# Varying a minibinder against a PadR transcription regulator

Our target was the transcription regulator PadR N-terminal domain-containing protein.

Target sequence: MAKTTDLPLTETTFYILLVLTQPLHGYGAMQAIEKLSDGRVKMAAGTMYGAIENLLKSKWIKEVPSTDKRRRVYQITPAGQQILTAETQRLRQLSQLAQQFGY

Starting binder: SDANTSLEEREDAARRVMGQPGKGVVALIDELGMDEKKALNAAEKIMKKAARESKSLSEAVKVFRKLNAEYIAKEKKAQQ

Predicted starting complex, target first:
Amino acid sequence: MAKTTDLPLTETTFYILLVLTQPLHGYGAMQAIEKLSDGRVKMAAGTMYGAIENLLKSKWIKEVPSTDKRRRVYQITPAGQQILTAETQRLRQLSQLAQQFGY
Amino acid sequence: SDANTSLEEREDAARRVMGQPGKGVVALIDELGMDEKKALNAAEKIMKKAARESKSLSEAVKVFRKLNAEYIAKEKKAQQ
């Protein structure tokens, strides 16, 4: 269950959860994030793997079976999907509110 | 690329090569049997060194490729 104290997500966490809606290895996730952000978000490896470790501990992502043991593969969990949905709704509400003020 | 490039721009140029199939990170994994986390950390160090040792975008790419190939050759020899 998503908690209000878990929001807002950092931009880094938001991107990682988004790209891990499909299974990816860590570098694959970094590349996907860079592409989706048009090069604006370029994560250092330490930042990416530190975030992965935290997301594993929170159980928002999990490691899944991989054909290549040298490349660990990760995927969003149902708990991670719930928090991603909640953050997306929060952002949508902020955008809709801004539109009421002419933005 | 010319002599007026910033360090960040040279890092970005080498970073693009680092991510190319058959180059950088993938080459370290495939040719050395490195796990991805270790390979990525090594490739990032090589990328930063290439940027520091070059004076243009094209030179940064060339230096990255040279250093990465030298790293692989040295590590393969050490594995024997």

Every structure here, and every verdict on whether a mutation helped binding, was computed rather than measured.

## Round 1: D12Y/I29Q

We began with binder D12, which rested against target K42, and binder I29, which packed against target R70 and R71 and made a backbone hydrogen bond to R70. With D12Y/I29Q, the predicted interaction lost much of its strength against the running best, then our starting design. No reliable pose emerged, and neither mutation could be blamed alone.

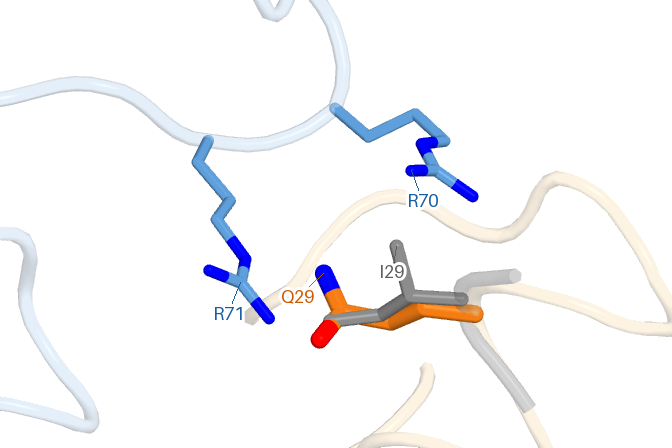
I29Q beside target R70 and R71, with the old side chain gray, the new one orange and target residues blue. Each close-up shows one of several predicted models, with close polar atoms joined by dashes; some don't hold up in repeat predictions, and the text doesn't count them.

## Round 2: N41F

Binder N41, on helix 3, only grazed target A45. Carrying N41F, the binder was predicted to bind better, and it became the running best. The ring lay against target A45 and G46, small helical residues that probably left room for a broad hydrophobic face.

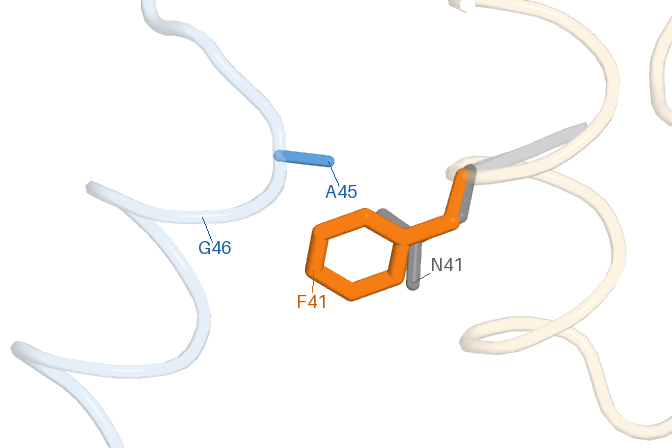
N41F with target A45 and G46.

## Round 3: D35L/E36M

Binder loop residue D35 brushed target R70. Its neighbor E36, on helix 3, hydrogen-bonded to target H25 and Y49 and the backbones of G26, Y27 and R70. The computed effect of D35L/E36M was strongly unfavorable for binding. The variant had no dependable pose, plausibly because methionine could not replace the carboxylate's hydrogen bonds.

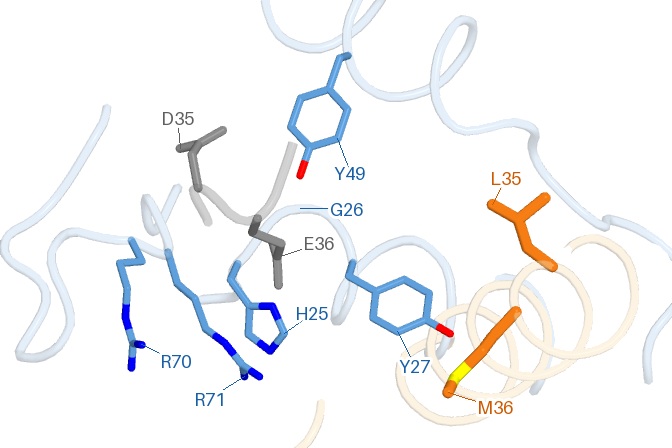
D35L/E36M overlaid on the earlier pose, with target H25, Y27, Y49 and R70.

## Round 4: E36I

Here binder E36, the partner of target H25 and Y49, changed alone. For predicted binding, E36I was very harmful. No convincing pose was found, suggesting that a hydrophobic side chain left this site's hydrogen-bond donors unsatisfied.

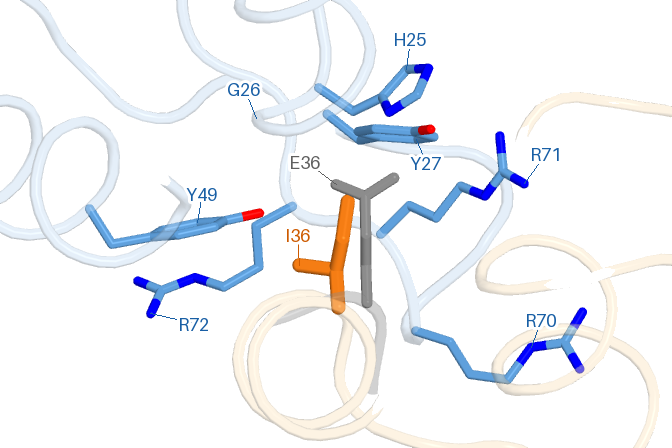
E36I overlaid on the earlier pose, with target H25, G26, Y27 and Y49.

## Round 5: E44I

Farther along helix 3, binder E44 lay against target A44 and A45 and hydrogen-bonded to the A45 backbone. Versus the running best, E44I was predicted to bind worse. Isoleucine hardly reached target A45, and binder D12 and R15 no longer packed against target K42. The missing hydrogen bond was a likely cause.

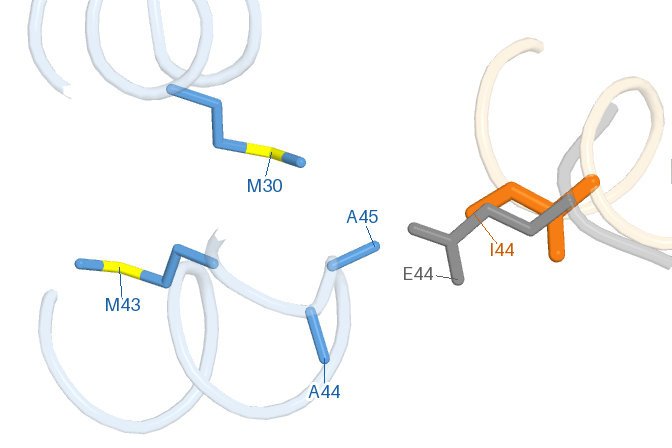
E44I with target A44 and A45.

## Round 6: K37E

Next we looked at K37E, a charge reversal where binder helix 3 leaned on target Y49. The prediction was essentially no change in binding, and K37 stayed. Glutamate leaned on the same tyrosine, so this contact probably depended little on charge.

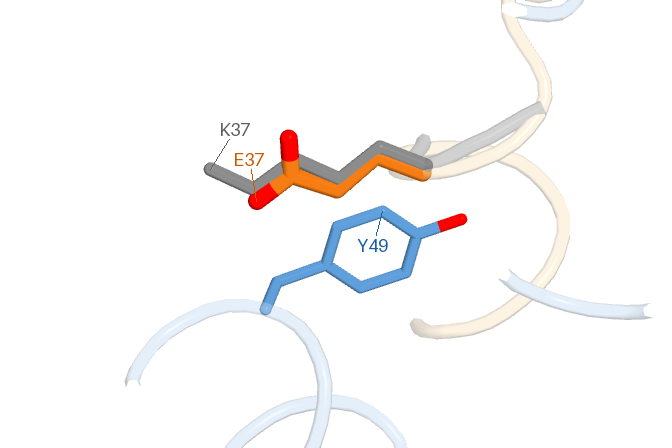
K37E with target Y49.

## Round 7: D12G/D30E

Binder D12, on helix 1, touched target K42, while binder D30, on helix 2, formed a salt bridge with target R70. The modelled interaction of D12G/D30E roughly kept the strength of the running best, which stayed in place. Glycine made no lasting contact and glutamate only skimmed target R70, so both original contacts seemed dispensable.

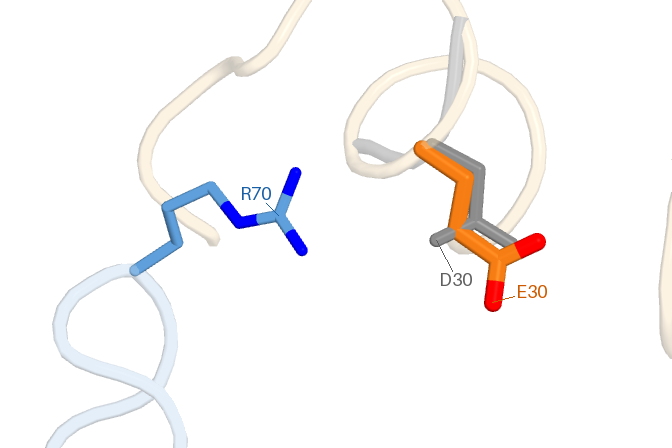
D30E with target R70.

## Round 8: E36W

Tryptophan replaced binder E36 amid its hydrogen bonds to target H25, G26, Y27 and Y49. Carrying E36W, the binder was expected to bind far worse than the running best. It could not be placed with confidence. As with methionine and isoleucine, losing the carboxylate was the simplest explanation.

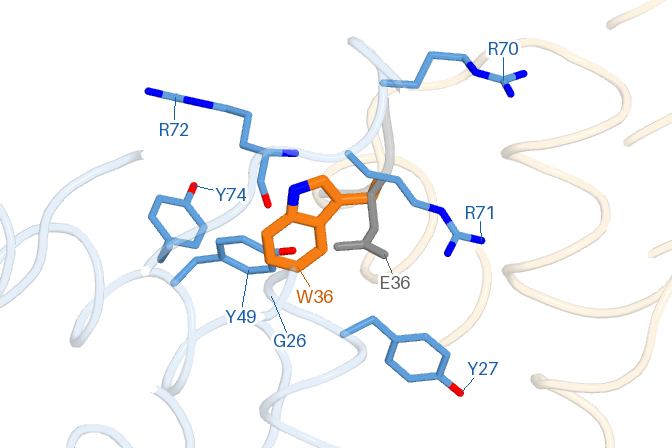
E36W overlaid on the earlier pose, with target G26, Y27, Y49 and R71.

## Round 9: V26D/D35S

Binder V26, on helix 2, scarcely reached target R71, and binder D35 scarcely reached target R70. The computed effect of V26D/D35S was strongly favorable, and both mutations entered the running best. Binder D26 formed a salt bridge with target R71, binder S35 remained peripheral, and binder M18 settled against target Y27. The new charge pair was the likelier contributor, although this round did not separate the mutations.

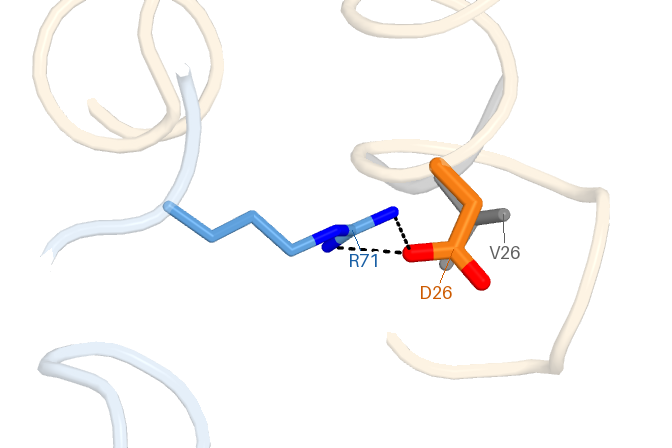
V26D with target R71.

## Round 10: D26V/K37E/L40M

Binder D26 paired with target R71, binder K37 touched target Y49, and binder L40 sat against target Y27, M30 and A45. For predicted binding, D26V/K37E/L40M was very harmful. Valine gave up the salt bridge, glutamate still touched target Y49, and methionine added that tyrosine to leucine's contacts. Since K37E had been neutral earlier, the lost bridge was the leading suspect, though L40M could have contributed.

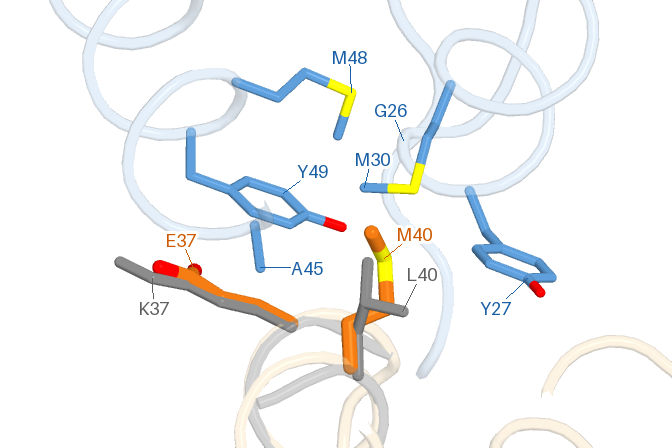
K37E/L40M with target Y27, M30, A45 and Y49.

## Round 11: G19V/K37L

Binder G19, on helix 1, hydrogen-bonded through its backbone to target Y27, and binder K37 rested on target Y49. Versus the running best, G19V/K37L was predicted to bind far worse. Valine traded that bond for packing, and leucine reached target G26, Y49 and I52. Binder D26 gained a bridge to target R70, but binder D12 and V25 lost target K42 and Y27, respectively. Added bulk may have shifted the binder.

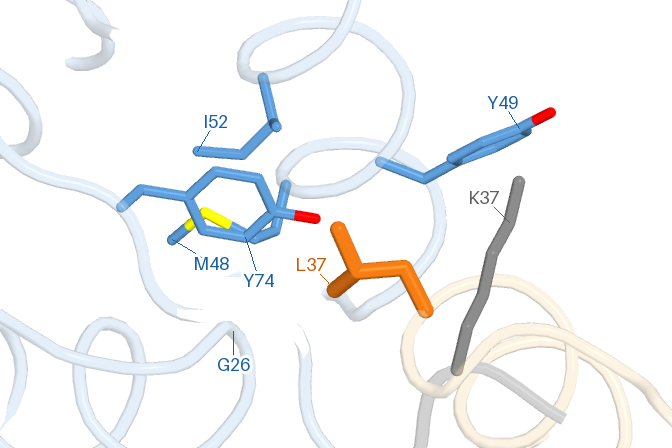
K37L with target G26, Y49 and I52.

## Round 12: F41V

Then came F41V, at the binder ring covering target A45 and G46. The prediction was reduced binding. Valine only grazed target A45, while binder D12 lost target K42 and binder E36 lost a salt bridge to target R71. Like asparagine, valine was probably too short to cover this patch.

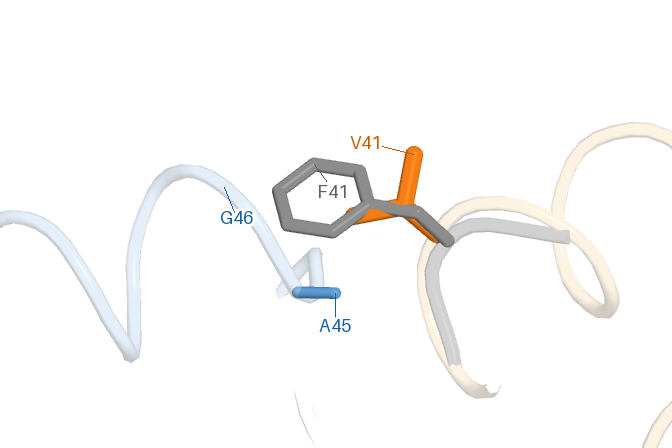
F41V with target A45 and G46.

## Round 13: G19I

This time binder G19, with its backbone bond to target Y27, changed alone. The modelled interaction of G19I lost a great deal of strength against the running best. Yet the residue made backbone hydrogen bonds to target Y27 and Q31 and packed against Y27 and E34, and binder R15 gained a bridge to target E34. Binder M18 and I29 lost their packing on target Y27 and R71, respectively, so a side chain here perhaps disturbed the wider fit.

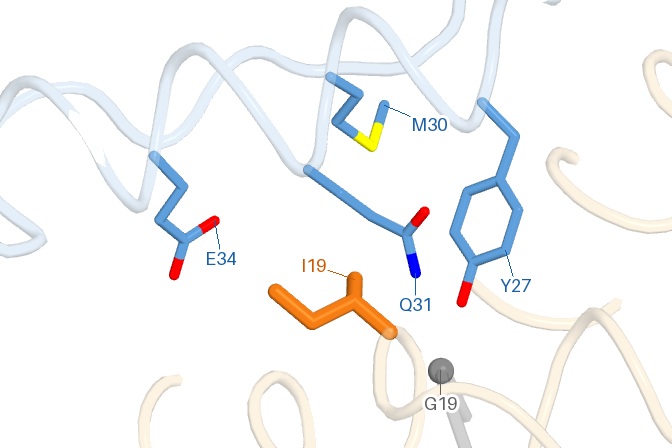
G19I with target Y27, Q31 and E34.

## Round 14: V25L/F41Y/E44H

Binder V25 touched target Y27, binder F41 covered target A45 and G46, and binder E44 bonded to the target A45 backbone. Carrying V25L/F41Y/E44H, the binder was predicted to bind far worse than the running best. Leucine retained target Y27, tyrosine retained only G46, and histidine made no stable contact. The loss at binder position 44 echoed round 5 and may explain part of the drop.

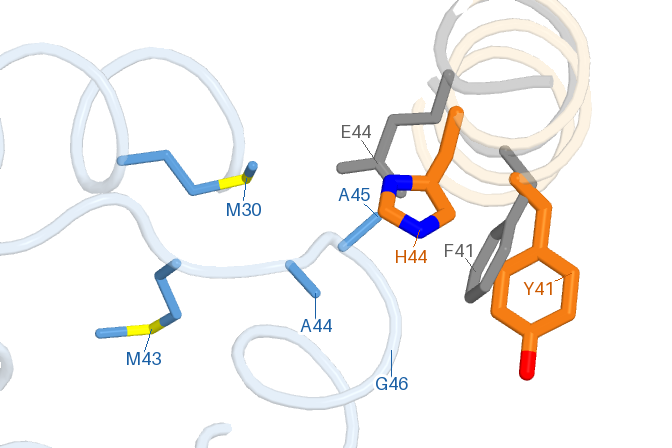
F41Y/E44H with target A44, A45 and G46.

## Round 15: R15D/V25W/M34D

Binder R15 lightly touched target Y27, E34 and K42, binder V25 packed against target Y27, and binder M34 brushed target R70. The computed effect of R15D/V25W/M34D was strongly unfavorable. Without a trustworthy pose, the contacts could not tell us why.

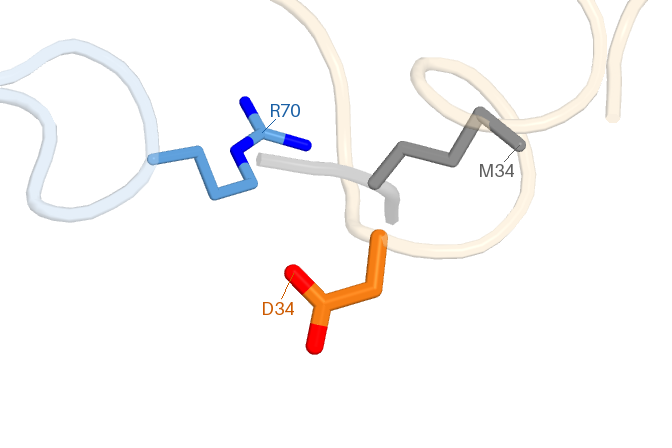
M34D overlaid on the earlier pose, with target R70.

## Round 16: G33D/S35D/L40V

Binder loop residues G33 and S35 both skimmed target R70, while binder L40 sat against target Y27, M30 and A45. For predicted binding, G33D/S35D/L40V was beneficial, and the variant became the running best. Binder D33 formed a salt bridge with target R70, and binder D35 stayed peripheral. Binder V40 met target Y27, M30 and Y49, binder F41 gained target Y49, and binder E44 lost target A44. Charge pairing, repacking around the smaller valine, or both could have helped.

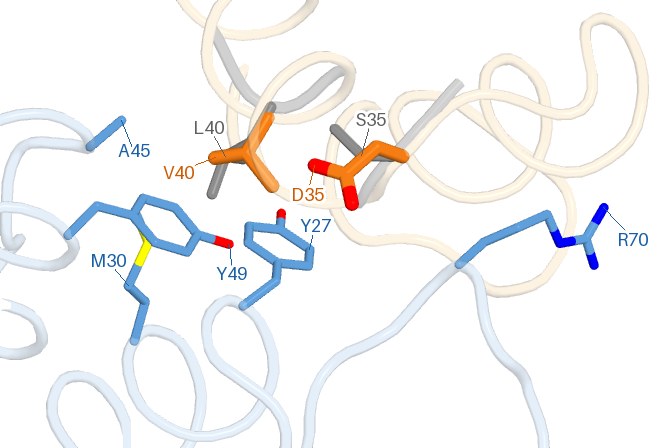
S35D/L40V with target Y27, M30, Y49 and R70.

## Round 17: M18W/I29W/E44W

Binder M18 touched target Y27, binder I29 lay against target R70 and R71, and binder E44 bonded to target A45. Versus the running best, M18W/I29W/E44W was expected to bind far worse. No reliable pose emerged. The tryptophans may have crowded the interface, but none could be singled out.

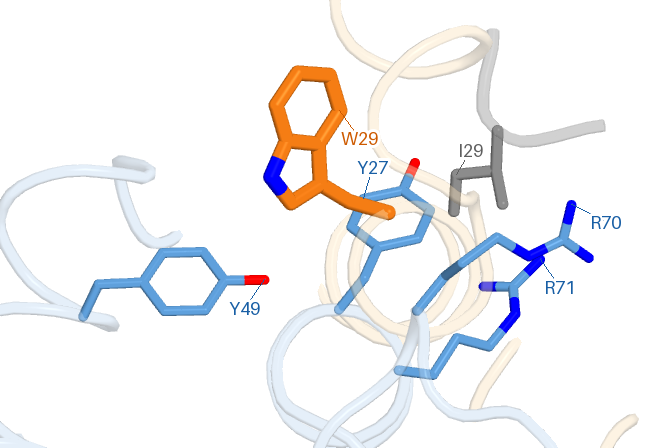
I29W overlaid on the earlier pose, with target R70 and R71.

## Round 18: I29D

We next looked at I29D, where binder helix 2 packed against target R70 and R71. The prediction was sharply reduced binding. Aspartate kept the backbone bond to target R70 and even bridged to R71, but isoleucine's packing vanished, as did that of binder D12 on target K42 and binder F41 on target Y49. Arginine also has a hydrocarbon stem, and packing there apparently mattered more than charge.

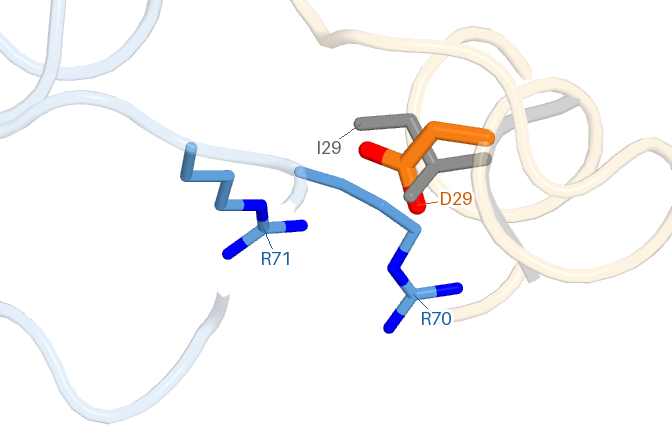
I29D with target R70 and R71.

## Round 19: D26W/I29R

Binder D26 bridged to target R71, and binder I29 rested against target R70 and R71. With D26W/I29R, the modelled interaction lost much of its strength against the running best. Tryptophan met target H25 and Y27 instead, while arginine placed positive charge beside both target arginines. Hydrogen bonds from binder G19 to target Q31 and binder E36 to target Y49 also disappeared. Repulsion and the lost bridge probably combined.

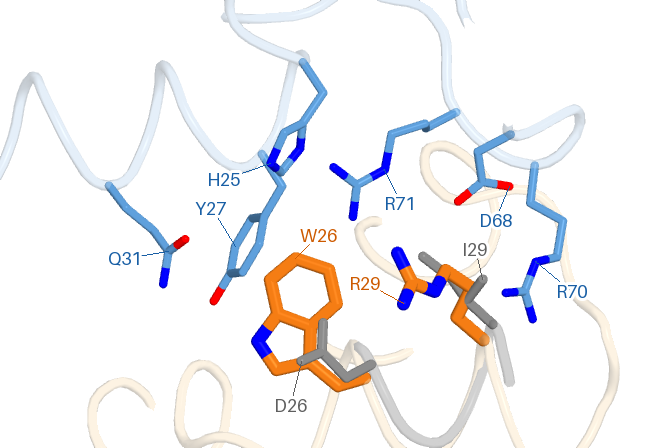
D26W/I29R with target H25, Y27, R70 and R71.

## V26D/G33D/L40V/N41F together

The best design overall came from round 16, with a confidently modelled interface and far better predicted binding than the start. It carried V26D/G33D/L40V/N41F, position 35 having returned to aspartate.

Final binder: SDANTSLEEREDAARRVMGQPGKGVDALIDELDMDEKKAVFAAEKIMKKAARESKSLSEAVKVFRKLNAEYIAKEKKAQQ

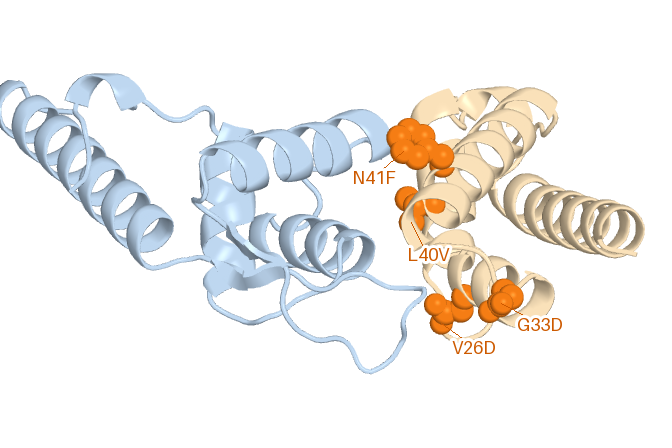
The final complex, with the target pale blue, the binder pale orange and the V26D/G33D/L40V/N41F side chains as orange spheres.

So what did this target want? The predictions favored glutamate at binder position 36, bonding to target H25, Y49 and the G26 and Y27 backbone, and another at binder position 44 for the target A45 backbone. Around target R70 and R71, they favored designs with aspartates at binder positions 26 and 33, while position 29 did best as a hydrophobic isoleucine.

For packing, they favored phenylalanine at binder position 41, over target A45 and G46, and accommodated modest hydrophobic residues at binder positions 18, 25 and 40 around target Y27. Binder positions 12, 30 and 37 tolerated some change.

The predictions argued against hydrophobic replacements for binder E36 or E44, branched side chains in place of G19, and charge at position 29. A new contact was a poor trade when it came at the expense of the surrounding fit.